Fitting a minibinder to a MIP18 family-like domain

The surface this binder covers is made mostly of loops, with a little helix alongside, and it mixes greasy and aromatic side chains with prolines, threonines and a few charges. It belongs to a bacterial MIP18 family-like domain-containing protein.

Target sequence: MSTIPTADTATATTAATESGPRPEEMVEALKDVFDPELGYNIVDLGLVYEVEINDDNALITMTLTTPGCPASDMIQGGVRQRLLDMDGIRNVDINLVWDPRWTAQAMSPEAKEYFGIRPDP

Starting minibinder, 82 residues: HHSRRWSRRYRRRYRRVYRRMRRKLRELKRLLERGMSKEEVIERLEEFARNDFPPEDQDIVAELFELDKLRLIAYYKRLANR

In silico complex, binder last:
């Protein structure tokens, strides 16, 4: 839940139309990135905590299910590749965090159903 | 590690538990391939986690157990899609 640039913040020009992706478009694109051990996309797994864009620089705050595993490099590489394929992004920074610690409760309702996870009350 | 510093002893313990859990996970995946039910392999993983590690490792075991359940479920679904 970060503050993202809006049309009022990002531009002072009434004649210009902003180009490049919005954060929600970036989140949707990241659904193409999969955790190779779970076989499910990282957005619905709840691994993406925050997405920001400043000009053409994307900053992704995210976590992983297991620190230091080989899947870490594959996931981060997938994030960079997928976002750099979007028009208007020239650089991708990944801020890996371990707080809050990920649990299966971070999954979307669809992912929870897929894995048989009961929602906490 | 952003929120927590791991001592050298903790990292060594973590790696040891991780290797044992991964080895057990491979065994359970083979049982799934031979037709054992998803529920039974998960029960076997739980018994392994509960019974095969000393008490001082149970914090690490509890974390890895939850993740390995998800890995078994993912594997089971891949088999069902063949």
């Amino acid at each position: 839940m970060s503050t993202i640039p809006t049309a009022d913040t990002a531009t002072a020009t009434t004649a210009a139309t902003e180009s490049g992706p919005r954060p929600e478009e970036m989140v949707e694109a990241l659904k193409d990135v999969f955790d190779p051990e779970l076989g499910y996309n990282i957005v619905d797994l709840g691994l993406v905590y925050e997405v920001e864009i400043n000009d053409d620089n994307a900053l992704i705050t995210m976590t992983l299910t297991t620190p230091g595993c080989p899947a870490s490099d594959m996931i981060q590489g997938g994030v960079r590749q997928r976002l750099l394929d979007m028009d208007g992004i020239r650089n991708v920074d990944i801020n890996l965090v371990w707080d809050p610690r990920w649990t299966a409760q971070a999954m979307s309702p669809e992912a929870k159903e897929y894995f048989g996870i009961r929602p906490d009350p | 590690h952003h929120s927590r510093r791991w001592s050298r002893r903790y990292r060594r313990r973590y790696r040891r538990v991780y290797r044992r859990m991964r080895r057990k996970l491979r065994e359970l995946k083979r049982l799934l391939e031979r037709g054992m039910s998803k529920e039974e392999v998960i029960e076997r993983l739980e018994e392994f986690a509960r019974n095969d590690f000393p008490p001082e490792d149970q914090d690490i075991v509890a974390e890895l157990f939850e993740l390995d359940k998800l890995r078994l479920i993912a594997y089971y679904k891949r088999l069902a899609n063949r």

All structures and outcomes here come from computer predictions, not measurements.

At the start, the binder's third helix makes most of the contacts, helped by its first helix and its opening loop. Each step applies several changes to the working design, meaning the best sequence so far. Target residues are always identified as such, and all others are the binder's.

Problem: Step 1 is H2→Q/A74→T/R78→A. H2 has no lasting contact. In the third helix, A74 rests on target L38, and R78 grazes target E37, L38 and G39. Is this version a better binder than the working design?

Solution: No, it is predicted to be poorer, and no reliable bound arrangement emerges. Threonine's polar, branched side chain may fit badly against the target's leucine, though the other changes could contribute. The starting sequence stays.

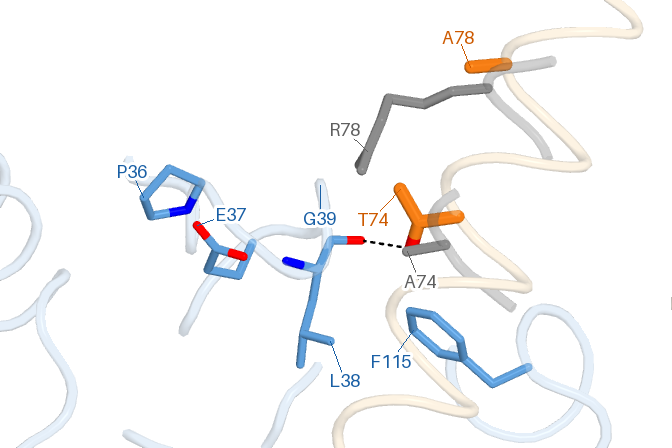
A74→T/R78→A beside target E37, L38 and F115, with old side chains gray, new ones orange and target residues blue. The close-ups each come from a single predicted structure, whose polar contacts are dashed; only those that persist from model to model count as bonds in the text.

Problem: Step 2 is Y18→R/E63→K/R71→N. Y18, in the first helix, brushes target T66 and C69. In the third, E63 forms a salt bridge with target R101, while R71 pairs with target E37 and hydrogen-bonds to target T66. Where does the variant stand?

Solution: Behind the working design in predicted binding, so it is dropped. Its placement is uncertain, but K63 would put a positive charge near target R101, plausibly turning attraction into repulsion.

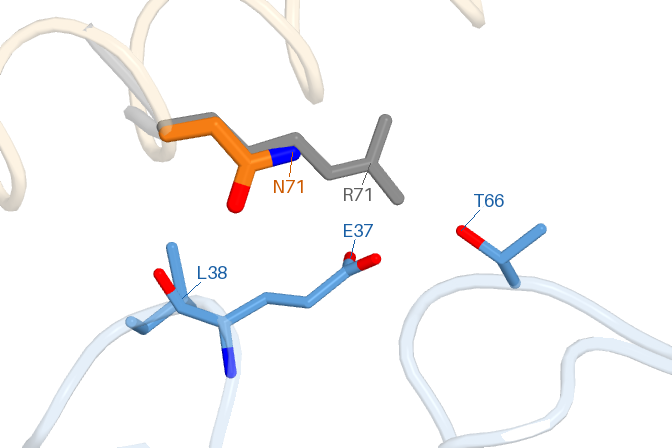
R71→N near target E37, L38 and T66, with the variant laid onto the earlier design's pose.

Problem: Step 3 is E63→M/L70→I/R71→P/A74→V, all in the third helix. E63 and R71 hold their salt bridges, A74 meets target L38, and L70 nestles among target L38, W102, M107, F115 and I117. How does this stack up?

Solution: Far behind in the prediction, with no trustworthy pose, and it is set aside. Proline is a natural suspect, since it lacks the backbone hydrogen that a helix uses for bonding. Isoleucine and valine, which branch near the backbone, may add strain.

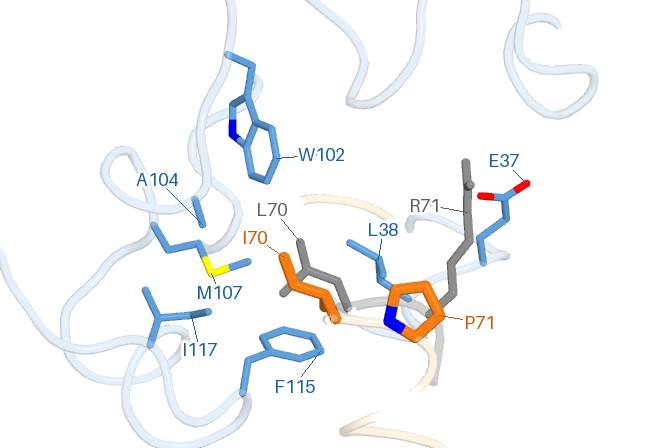
L70→I/R71→P with target E37, L38, W102 and F115.

Problem: Step 4 is E63→Y/L67→N/A74→F/K77→Y. E63 pairs with target R101, L67 lies against target T65 and W102, and A74 touches target L38. K77 leans on target Y114 and hydrogen-bonds to its backbone. How does the variant fare?

Solution: It is expected to fare much worse, and the working design stands. There is no dependable complex to inspect, but N67 gives up a greasy side chain and F74 may be too large for an alanine's space.

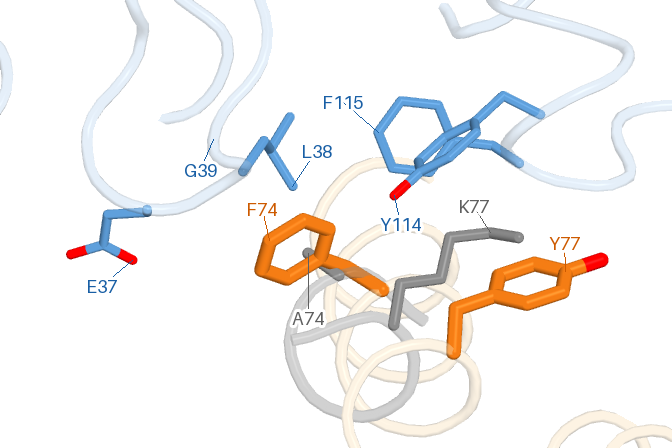
A74→F/K77→Y with target L38, Y114 and F115.

Problem: Step 5 is R22→Y/L67→K/R71→G. R22, in the first helix, and R71 both form salt bridges with target E37, while L67 covers target T65 and W102. What happens to binding?

Solution: Predicted binding falls sharply, the pose is unresolved, and nothing is kept. Target E37 loses both partners, lysine brings charge to a nonpolar contact, and glycine tends to loosen helices. Any of these could matter.

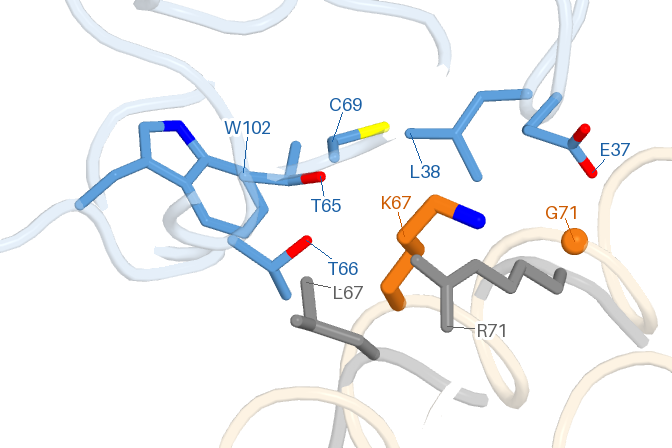
L67→K/R71→G with target E37, T65, T66 and W102.

Problem: Step 6 is H1→Q/E47→R/R71→I. H1 grazes target W98, and E47, in the second helix, has no regular partner. R71 lies against target E37, pairs with its charge and hydrogen-bonds to target T66. Is this a better binder?

Solution: Yes, it is predicted to be better, and it becomes the working design. I71 sits against target E37 and L38, Q1 skims target L96 and W98, and R47 stays clear. Elsewhere, Y18, L67 and A74 gain contacts with target G68, T66 and F115, respectively. A compact hydrophobic residue at 71 may seat the helix better, although that change is not tested alone.

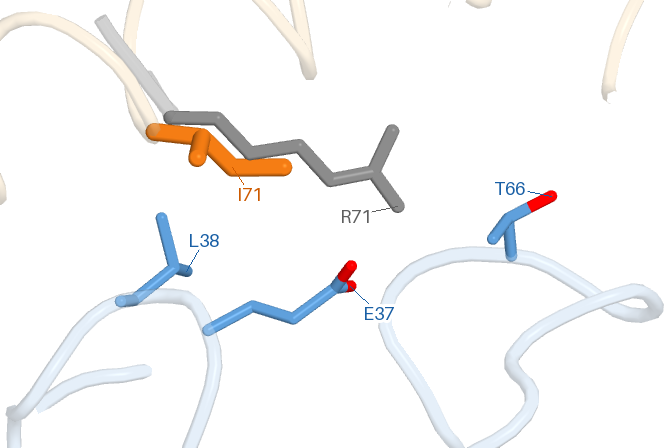
R71→I with target E37, L38 and T66.

Problem: Step 7 is R5→W/Y14→F/K38→L. Neither R5, in the opening loop, nor K38, in the second helix, holds on to the target. Y14, in the first helix, hydrogen-bonds to target T66 and rests on target P67. Where does this variant stand?

Solution: About level in computed binding, so the working design stays. W5 reaches target P67 and R101, F14 lies along target T66, P67 and G68, and the binder's L38 finds no partner. The new packing may be offset by losing Y14's hydrogen bond and Y18's contact with target G68.

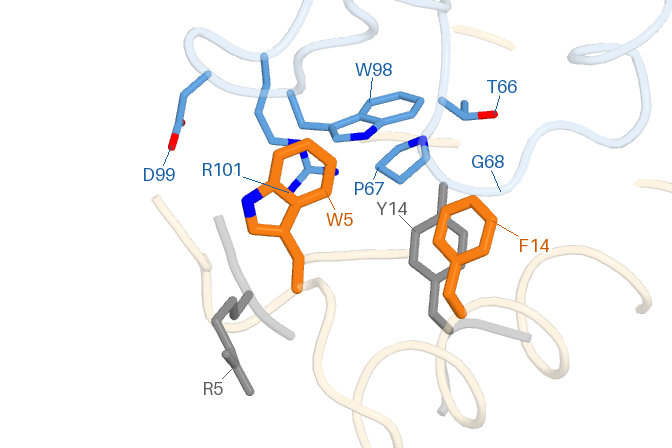
Y14→F/R5→W with target T66, P67, G68 and R101.

Problem: Step 8 is R5→W/S7→T/E46→R/D52→N. E46 is in the second helix and the others are in loops. None touches the target consistently. How does this set stack up?

Solution: It is predicted to come out ahead, and all four changes carry forward. W5 settles against target P67, W98 and R101, hydrogen-bonding to target D99 and the backbone of target W98. S3 also bonds to target D99 and Q1 meets target L96, while L70 loses target M107. Only W5 among the new residues engages the target, but it was also present in step 7. Its added hydrogen bonds, perhaps helped by the accompanying changes, may be the difference.

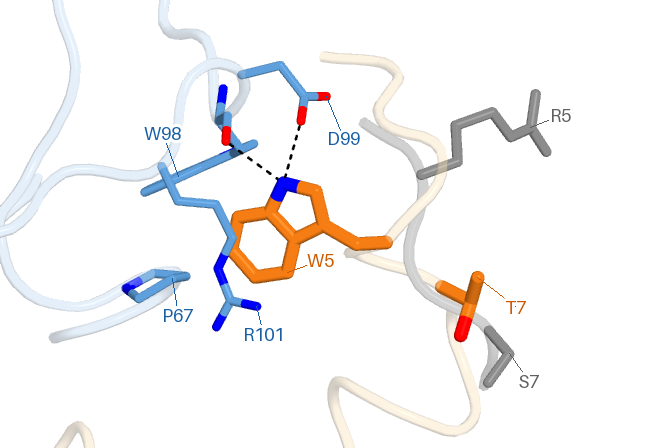
R5→W/S7→T with target P67, W98, D99 and R101, the old binder laid onto the new pose.

Problem: Step 9 is Y14→F/L32→M/D68→F. Y14 now simply rests on target P67. L32 and D68, in the first and third helices, have no stable target contacts. How does the variant fare?

Solution: It fares better in the prediction and becomes the working design. F14 only brushes target T66, P67 and G68, M32 and F68 remain unengaged, and Q1 loses its packing on target L96. These contacts do not explain the gain.

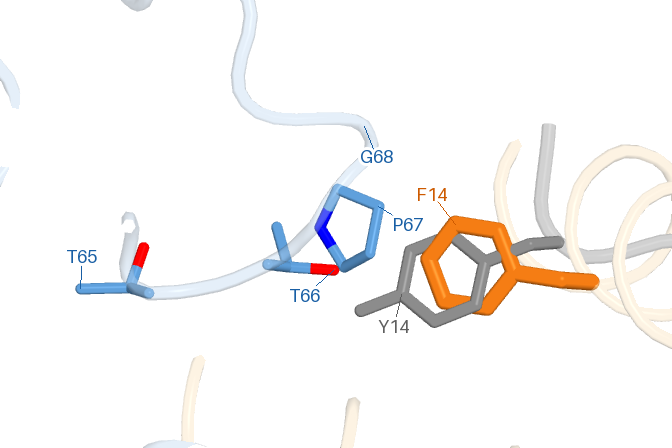
Y14→F with target T65, T66, P67 and G68.

Problem: Step 10 is R22→F/L70→M/I73→V/K77→D. R22 pairs with target E37 and touches target P70. L70 meets target F115 and I117, I73 meets target F115, and K77 lies on target Y114. What happens to binding?

Solution: Modelled binding drops steeply, and the changes are discarded. M70 adds target L38 and M107 to its contacts, and K29 picks up a salt bridge to target E37. But F22 lies on that glutamate without balancing its charge, and V73 and D77 scarcely reach target Y114. A looser hold on the target's Y114 and F115 may outweigh the added contacts.

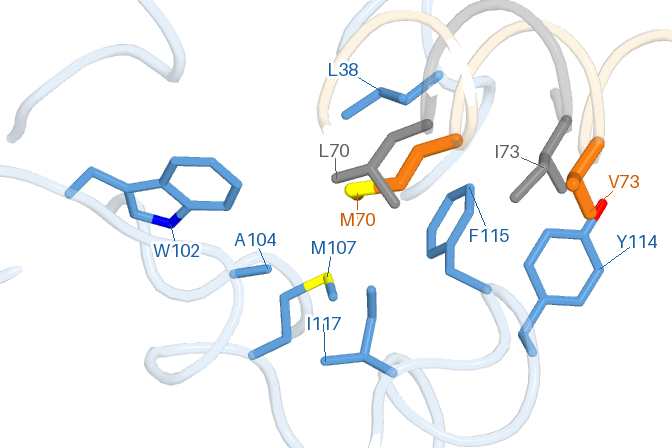
L70→M/I73→V with target L38, M107, Y114, F115 and I117.

Problem: Step 11 is L67→Y/I71→R/A74→L/K77→R. L67 sits on target T65 and T66, while I71, A74 and K77 meet target E37, L38 and Y114, respectively. Is this a better binder?

Solution: No, it is predicted to be far poorer, with no clear docking position, and it is not kept. Every replacement is larger, so together they may crowd the helix off the surface.

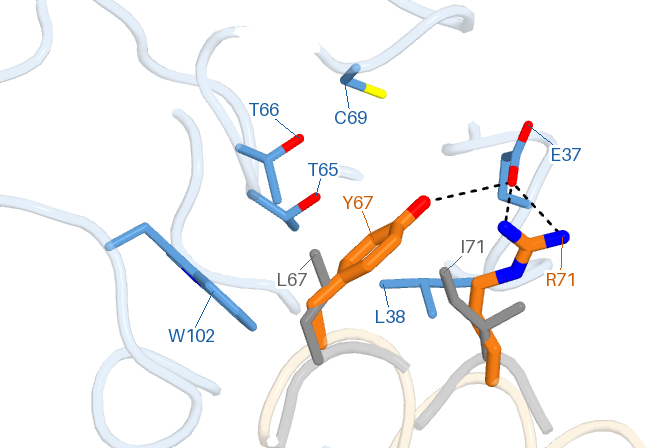
L67→Y/I71→R with target E37, L38, T65 and T66.

Problem: Step 12 is W5→F/R22→M/L64→K/L67→H. W5 makes its packing and hydrogen bonds around target W98 and D99, and R22 contacts target E37 and P70. L64 grazes target T66, and L67 covers target T65 and T66. Where does the variant stand?

Solution: Far behind in predicted binding, so the working design holds. K64 and H67 touch target T66, and H67 hydrogen-bonds to target E37 and T65. However, F5 loses its grip, M22 hardly reaches target E37, and the bonds from S3 to target D99 and Y10 to target R101 disappear. The new polar contacts probably cannot repay the lost loop contacts and salt bridge.

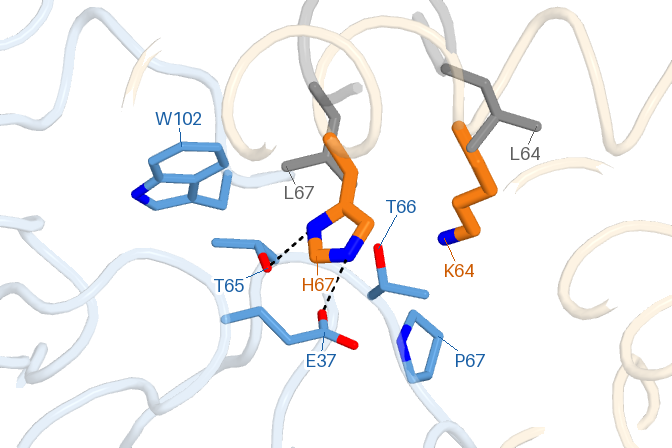
L67→H/L64→K with target E37, T65 and T66.

Problem: Step 13 is W5→A/Y18→N/R22→T/L70→Y. W5 lies against target P67, W98 and R101, and Y18 rests on target G68 and bonds to its backbone. R22 pairs with target E37, and L70 touches target F115 and I117. How does this stack up?

Solution: It trails badly in the prediction and is dropped. No convincing pose is found. Shrinking three contact residues probably removes too much, and tyrosine may fit poorly at 70.

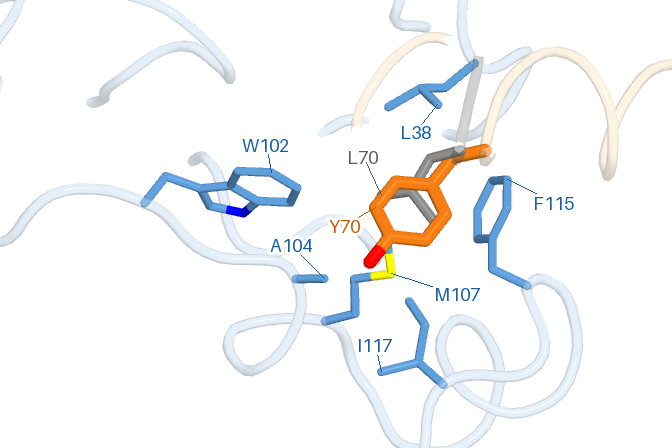
L70→Y with target L38, W102, F115 and I117.

Problem: Step 14 is L67→F/L70→I/A74→Y. L67 meets target T65 and T66, L70 meets target F115 and I117, and A74 meets target L38. How does the variant fare?

Solution: Much worse, by the computed result, and the working design remains. The binder cannot be placed reliably. Since the face stays largely hydrophobic, shape is the likelier trouble, perhaps from the two added rings.

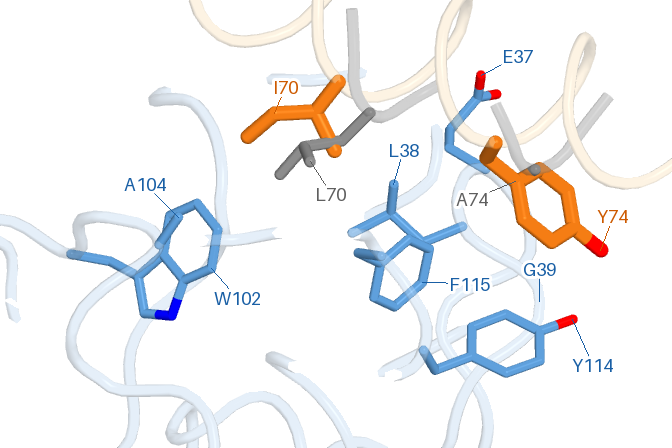
L70→I/A74→Y with target L38, W102, Y114 and F115.

Problem: Step 15 is R9→S/K38→L/F65→Y/Y76→Q. R9 is in the binder's first helix, K38 in its second, and F65 and Y76 in its third. None keeps a contact with the target. What happens to binding?

Solution: Predicted binding increases, and this becomes the working design. The new residues also stay off the target, while F14 gains packing against target G68. The effect may be indirect, through the binder's own shape, but the contacts do not identify a cause.

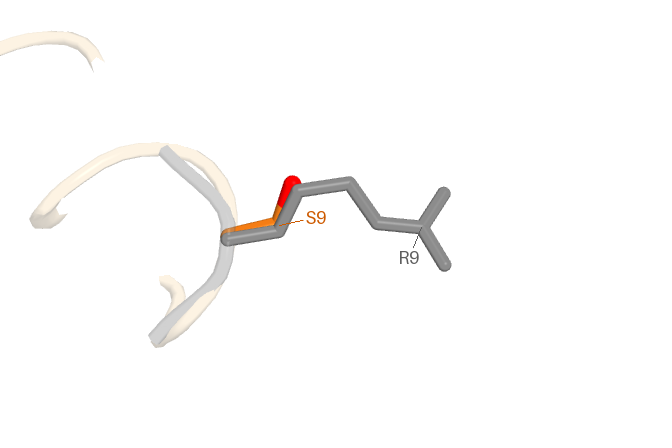
R9→S, with no target residue near enough to draw.

Problem: Step 16 is S3→Y/R4→A/I71→K/R78→W. S3 hydrogen-bonds to target D99, which R4 brushes. I71 rests on target E37, and R78 skims target P36 and E37. Is this a better binder?

Solution: No, it is predicted to be poorer and is not adopted. Y3 lies on target W98 and D99, bonding to the former's backbone, and K71 forms a salt bridge with target E37. A4 and W78 make no lasting contact, W5 loses its hydrogen bonds, and R22 leaves target P70. Y3 may compete with W5, and charge at 71 may be worth less than isoleucine's packing.

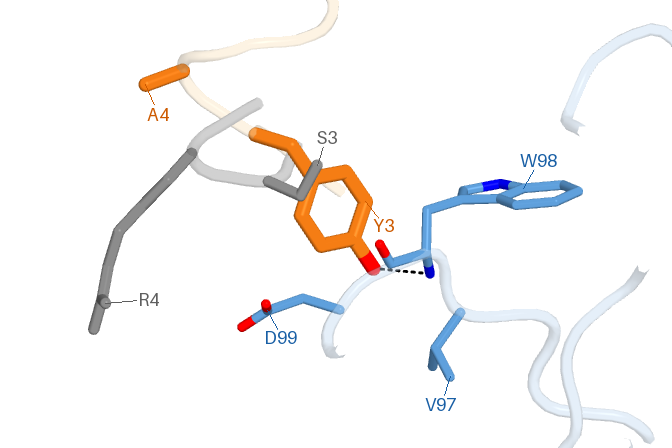
S3→Y/R4→A with target V97, W98 and D99.

The best design overall combines steps 6, 8, 9 and 15. It is predicted to bind far better than the start, with a confidently modelled interface.

Final sequence: QHSRWWTRSYRRRFRRVYRRMRRKLRELKRLMERGMSLEEVIERLRRFARNNFPPEDQDIVAELYELFKLILIAYQKRLANR

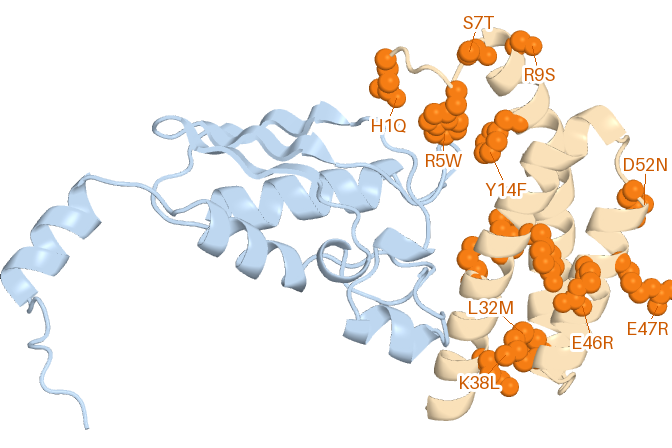
The whole final complex, with the target pale blue, the binder pale orange and side chains that differ from the start as orange spheres.

For this target, the predictions favor a closely fitted, mostly hydrophobic third helix: L67 on target T65 and T66, L70 on target F115 and I117, I71 on target E37, I73 on target F115, and a small A74 on target L38. Charged residues frame that face, with R22 and K29 pairing with target E37, E63 pairing with target R101, and K77 reaching target Y114.

They also favor aromatic residues in the opening loop and first helix. W5 and W6 cover target P67 and W98, F14 and Y18 meet target G68, and Y10 bonds to target R101, while S3 and W5 bond to target D99.

Because the changes come in groups, the warnings are tentative. The predictions argue against bulk at 74, replacing the leucines at 67 and 70, proline, glycine or positive charge at 71, and giving up W5, R22, E63 or K77. The designs they prefer keep those contacts in place while residues away from the interface vary.